Target, a type II toxin-antitoxin system RelE/ParE family toxin from Actinomycetes: MSLAFEFHPEADAEFDADVFWYEDREPGLGRRFRMQVGAAVDAVVQDPEAWAVWPGWDREPVVRSKGVHSFSYRVVYFAQDDVLTIVAVANTKRRPGYWRDRVGV

Starting antibody Fv: VH: QVQLVQSGAEVKKPGASVKVSCKASGYNFTSRILHWVRQAPGQGLEWMGRISPKFGAAKYAPRLQDRVTMTRDTSTSTVYMELSSLRSEDTAVYYCARGESVWDEDYWGQGTTVTVSS VL: DVVMTQSPLSLPVTLGQPASISCKSSQSLLTSSGVSFLHWFQQRPGQSPRRLIYKASNRDSGVPDRFSGSGSGTDFTLKISRVEAEDVGVYYCMQSLQTPYTFGQGTRLEIK

A model of the two together, with the target as the first chain:
Amino acid sequence: MSLAFEFHPEADAEFDADVFWYEDREPGLGRRFRMQVGAAVDAVVQDPEAWAVWPGWDREPVVRSKGVHSFSYRVVYFAQDDVLTIVAVANTKRRPGYWRDRVGV
Amino acid sequence: QVQLVQSGAEVKKPGASVKVSCKASGYNFTSRILHWVRQAPGQGLEWMGRISPKFGAAKYAPRLQDRVTMTRDTSTSTVYMELSSLRSEDTAVYYCARGESVWDEDYWGQGTTVTVSS
Amino acid sequence: DVVMTQSPLSLPVTLGQPASISCKSSQSLLTSSGVSFLHWFQQRPGQSPRRLIYKASNRDSGVPDRFSGSGSGTDFTLKISRVEAEDVGVYYCMQSLQTPYTFGQGTRLEIK
């Protein structure tokens, strides 16, 4: 069941910054990173309830995540009010749950 | 191949309502938010609101929220914008649009002219 | 609401010369990641608007490289390095950091 999606502004900004960072490191790497995140977003949009609930998350809205192939990142999201919101494209080396204040507001 | 095709021009009297349609094709209709933007003659652009097509949840600009209703029909891949209690200042070209983030390519309907005159 | 103010509102330019359009927002459009949610649109005569630049400086697909955007926070600029006849139209800045999304008044670019 596909939902329309959007990015939380902070998630959009940090994802864009990471795409740029990868492209600066190696030509074409930013494009590959973007493609793999895109595939993960497509998967969550197509089946929002198929992916694991964030460890220890016990409140509404339910927060889930999906791993990004070939990169140490997770797409973190929730669904509310008929819209799927990407709250983070989270590098797994960052503090877990740094995006927590983006949920429900 | 993405297309947004809008309904034809309308002429209305003050106090009436208008309902403009926007038929989407070339993509998964329920996977993207659609926006409505209007432009009065010789004026700039005004964002009116947006609709999520799956279940029809909408968010409206506060200036218009008492008069605007956005709906959709998933069987025809069509969104609608209805503006009630029309005034002469509602004379404008009304656009539907898709393209909210870096993930979305920018697409606009061709525009629908609504003229409100007594 | 975030007020977007453009200058100039009318911009006559000689073919082949540069053009510059300013946009100022009443509030910062900057995110904690240093990205500004400011976008530029072009509307050619008789046509629907078209996005040119997103997030202050990124060209959309198919936009010629003579268009460039710069600025951050509250002050932004769209530049056309060499104006061509097809560039005639009205240019709008728009913010999408918070709803309602808001546009500048528009800058009409004409060939003199």

Residues are numbered sequentially along each chain, with H: and L: marking the binder's heavy and light chains and target residues left unprefixed. The site comprised the target's N-terminal segment (M1 to F7), helical surfaces around D12 and R34, and D82 and V83. CDR-H1 lay along the N-terminal segment, CDR-H2 cradled D82, CDR-H3 reached F5, F15 and R34, and the light chain covered P9 to A13. All structures were computed, and every effect came from comparing predicted interfaces rather than from measurement. Each step was compared with the parent, the best design up to that point.

The predicted outcome of H:S31F for target engagement was a loss. The CDR-H1 serine had only grazed L3, A4, F5 and V45, and with phenylalanine the binder could not be placed reliably. The ring may have been too bulky to sit beside the N-terminal segment.

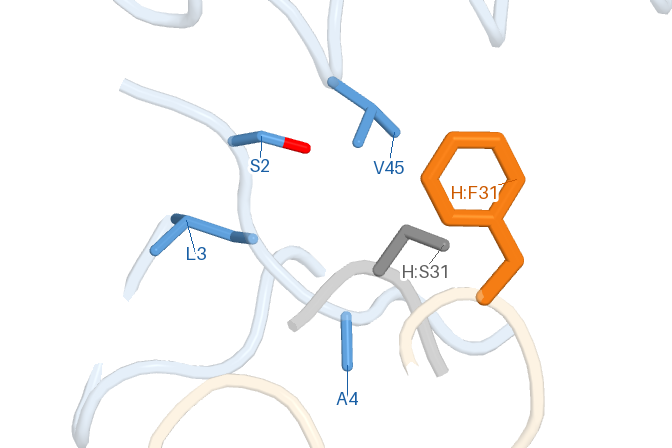
H:S31F near S2, L3, A4 and V45, with the old side chain gray, the new one orange and target residues blue. These views use one predicted model apiece and draw its polar contacts as dashes; only those that persist from model to model count as bonds in the text.

Modelled binding rose with H:D104N, which was carried forward. Neither residue at this CDR-H3 position made a lasting target contact. Nearby, H:V102 gained packing against F7 and D12, H:W103 lost F7, and H:E100 lay near D12 instead of the equally acidic E6, while H:S52 lost a hydrogen bond to D82. These mixed shifts gave no clear explanation, although shedding a negative charge may have suited the acidic site.

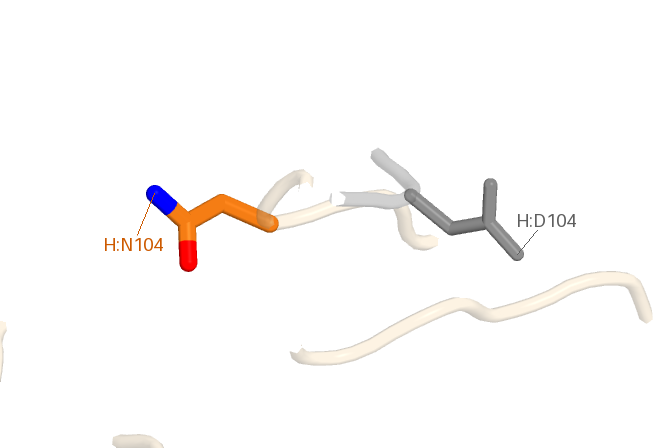
H:D104N, with the old binder laid onto the new pose and no target residue close enough to draw.

When the binder took on H:S101D, its engagement was predicted to be severely impaired. The CDR-H3 serine had hydrogen-bonded to D12, and the variant had no dependable pose. Aspartate presumably replaced a hydrogen-bond donor with a charge that repelled D12.

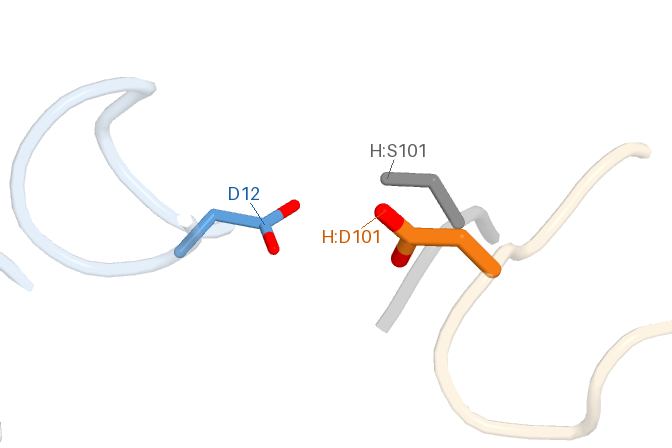
H:S101D beside D12, with the variant laid onto the parent's pose.

For H:G56S, the computed result was a large loss. The glycine backbone had hydrogen-bonded to D82, and no convincing complex emerged with serine. Glycine adopts backbone angles that other residues resist, which CDR-H2 may have needed to curl around that aspartate.

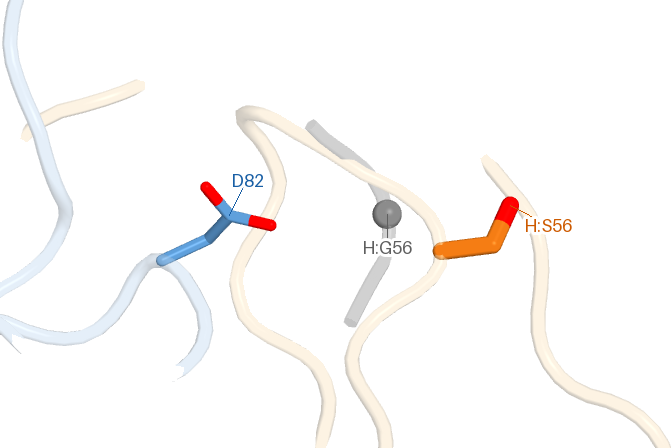
H:G56S beside D82.

Predicted binding dropped sharply with H:I33P. The CDR-H1 isoleucine had rested against V83, whereas the variant's position on the target was uncertain. Proline has less reach, lacks an amide hydrogen and constrains the backbone, so it may have disturbed both packing and loop shape.

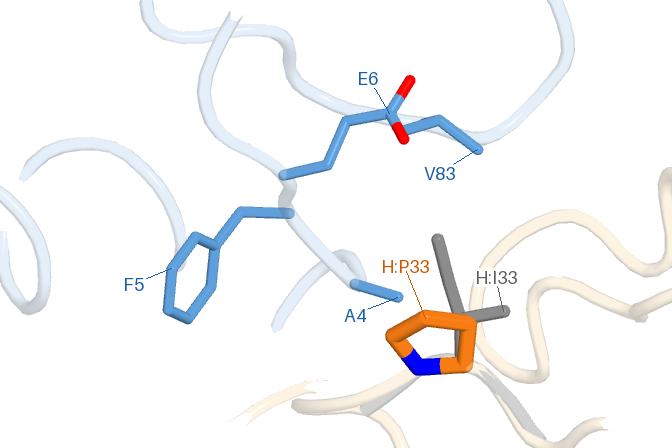
H:I33P near A4, F5, E6 and V83, with the variant laid onto the parent's pose.

With L:K55N, engagement was expected to be much weaker. The CDR-L2 lysine had formed a salt bridge with D12, and the variant found no well-defined binding mode. Short, neutral asparagine probably could not replace that charge pairing.

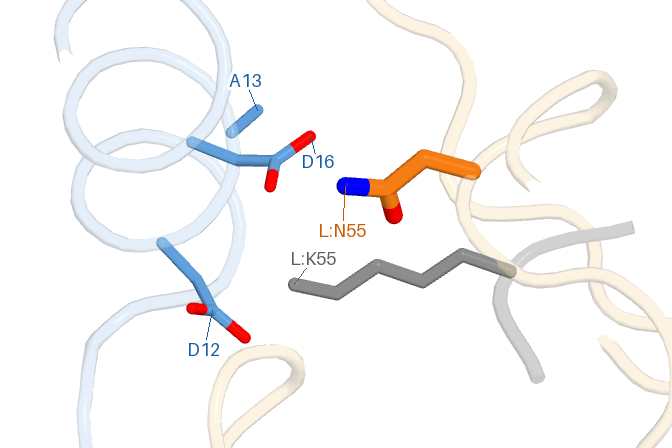
L:K55N near D12, A13 and D16.

The modelled outcome of H:S101T was an improvement, and the variant became the parent. Threonine kept the hydrogen bond to D12, while H:E100 lost its packing against F5. The contacts did not explain the gain, but the branched side chain may have steadied the loop while retaining the hydroxyl that aspartate lacked.

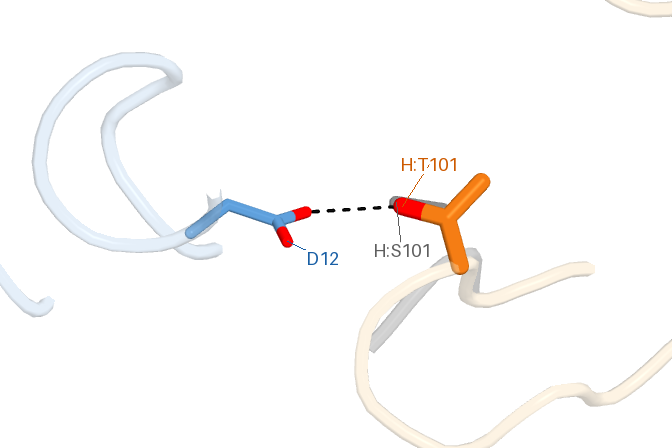
H:S101T beside D12.

Given L:T31D, computed binding fell steeply. The CDR-L1 threonine had nestled against P9, E10 and A13, and no trustworthy arrangement was obtained with aspartate. A carboxylate so near E10 would plausibly be repelled.

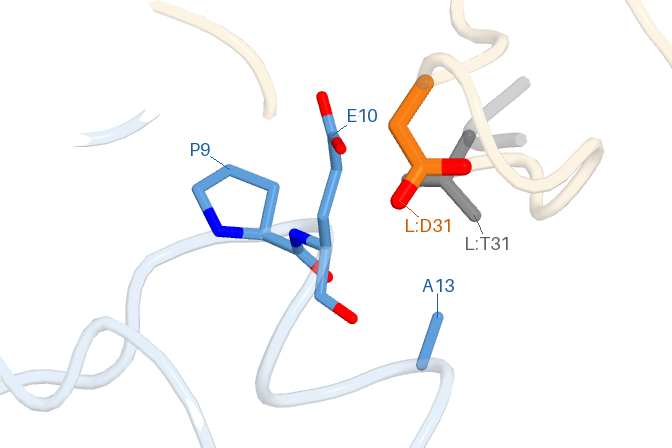
L:T31D near P9, E10 and A13.

Once the binder carried L:S33L, its predicted engagement was enhanced, and the change was kept. Serine had contacted A13, whereas leucine reached E14 as well. The longer, nonpolar side chain likely let CDR-L1 cover more of the helix surface.

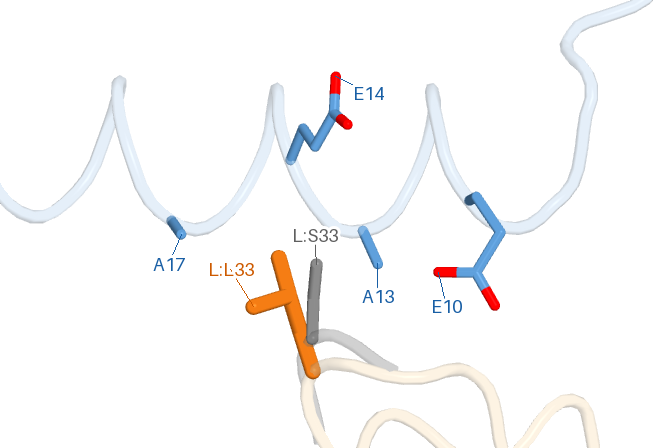
L:S33L near E10, A13, E14 and A17.

The predicted result of H:S31Y was a large loss. Serine had only brushed S2 to F5, while tyrosine lay against S2, V45 and Q46 and hydrogen-bonded to Q46. H:F55 gained packing on L3, and H:V102 on D12. However, the hydrogen bonds from H:N28 to S2 and from H:K54 to the M1 backbone disappeared, and H:T30 switched from the backbone of S2 to its side chain. Together with H:S31F, this suggested that a large ring here disturbed the fit along the N-terminal segment, even when it added contacts of its own.

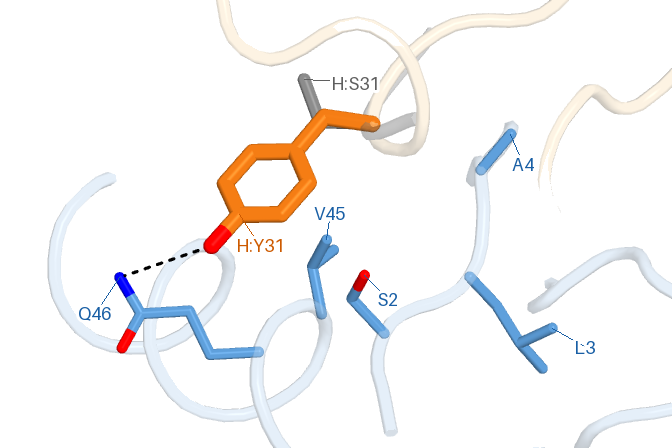
H:S31Y near S2, L3, A4, V45 and Q46.

Modelled binding dropped markedly with L:T31Y. Threonine's fit against P9, E10 and A13 gave way to a complex that could not be predicted with confidence. Since aspartate had also fared poorly, this position seemed to favor a residue both small and uncharged.

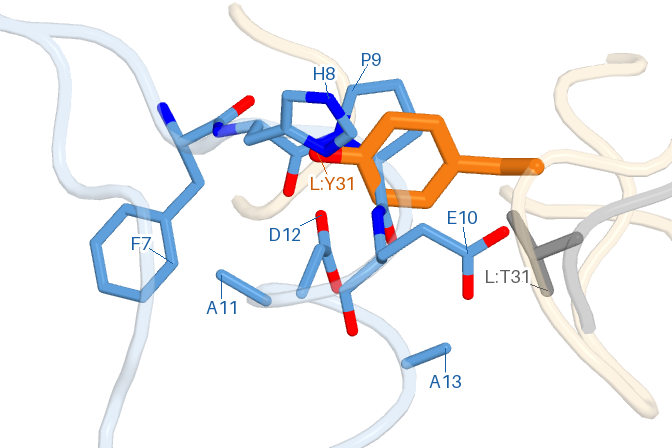
L:T31Y beside target residues F7 to A13, with the variant laid onto the parent's pose.

With L:F37N, engagement was predicted to be greatly impaired. Phenylalanine had lain against P9 and D12, and the variant's placement was unresolved. Aromatic rings pack well on proline, and a small polar amide probably offered too little surface to substitute.

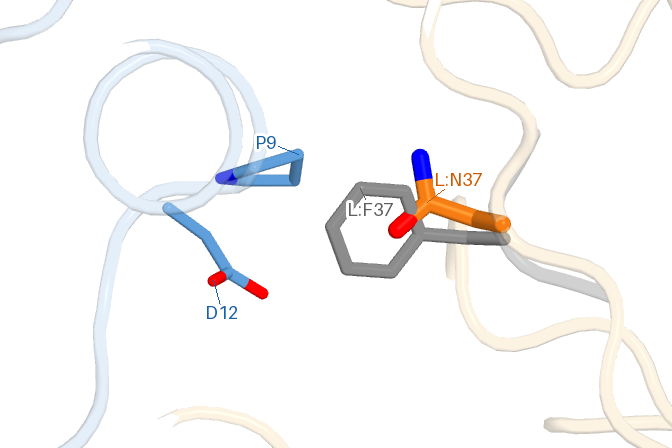
L:F37N near P9 and D12.

The computed outcome of H:T101R was a heavy loss. In place of threonine's hydrogen bond, arginine formed a salt bridge with D12 and packed against F7 and D12, but H:W103 lost contact with F5 and V41. Accommodating the long side chain apparently cost more in tryptophan packing than the charge pair returned.

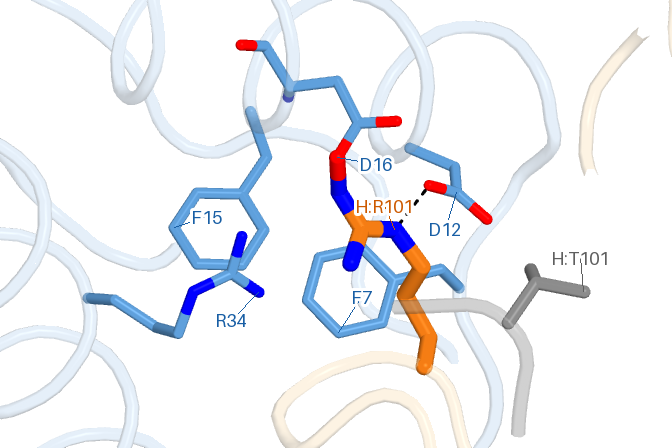
H:T101R near F7, D12, F15, D16 and R34.

Expected binding fell far below the parent's with H:S52R. In the parent, this CDR-H2 serine sat against D82, hydrogen-bonding to both its backbone and its side chain. The variant yielded no reliable pose, perhaps because arginine was too large for the turn despite its complementary charge.

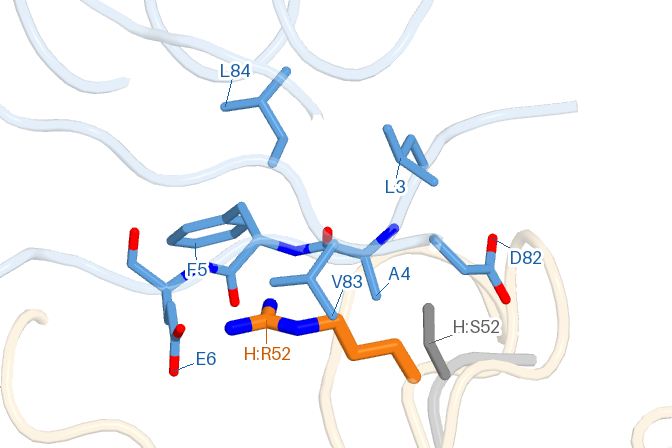
H:S52R near L3 to E6 and D82 to L84 of the target, with the variant laid onto the parent's pose.

When the binder took on H:I33L, its modelled engagement improved, and the change was retained. Leucine packed against A4 where isoleucine had met V83, and H:R50 lost its salt bridge with E6. The contacts alone did not account for the gain. Leucine's different branching may have fitted the N-terminal segment better, without proline's backbone constraint.

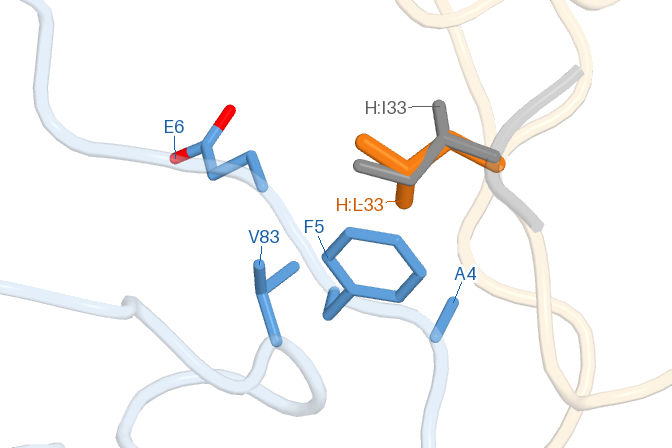
H:I33L near A4, F5, E6 and V83.

The best design overall, H:I33L + H:S101T + H:D104N + L:S33L, was predicted to engage the target far better than the starting Fv: VH: QVQLVQSGAEVKKPGASVKVSCKASGYNFTSRLLHWVRQAPGQGLEWMGRISPKFGAAKYAPRLQDRVTMTRDTSTSTVYMELSSLRSEDTAVYYCARGETVWNEDYWGQGTTVTVSS VL: DVVMTQSPLSLPVTLGQPASISCKSSQSLLTSLGVSFLHWFQQRPGQSPRRLIYKASNRDSGVPDRFSGSGSGTDFTLKISRVEAEDVGVYYCMQSLQTPYTFGQGTRLEIK

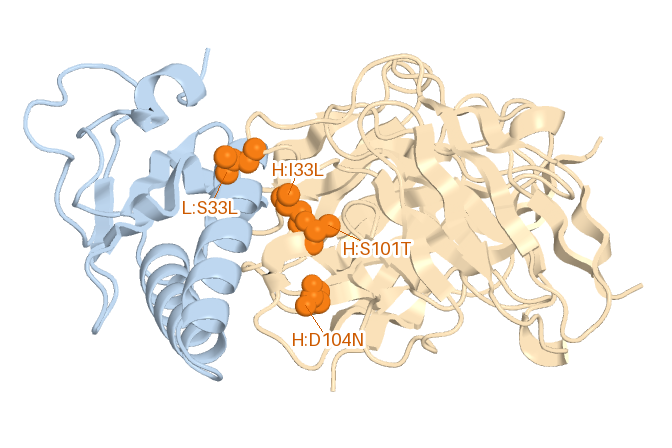
The final complex, with the target pale blue, the binder pale orange and side chains that differ from the start as orange spheres.

Overall, the predictions favored modest changes around a preserved core. In the modelled interface, H:V102 and H:W103 supplied nonpolar packing across F5, F7, F15, V37 and V41, while H:N28 and H:T30 hydrogen-bonded to the N-terminal segment, although none of these four positions was varied. D12 was best served by a small hydroxyl residue at H:101, preferably threonine, and by lysine at L:55. D82 was best held by a compact turn containing H:S52 and H:G56. The helix from P9 to E14 favored a small neutral residue at L:31, leucine at L:33 and an aromatic ring at L:37. Leucine was also preferred at H:33, and neutral asparagine at H:104.

The predictions disfavored new acidic groups near E10 or D12, aromatic rings at H:31 or L:31, proline at H:33, and arginine at H:52 or H:101, where a complementary charge did not appear to make up for excess size.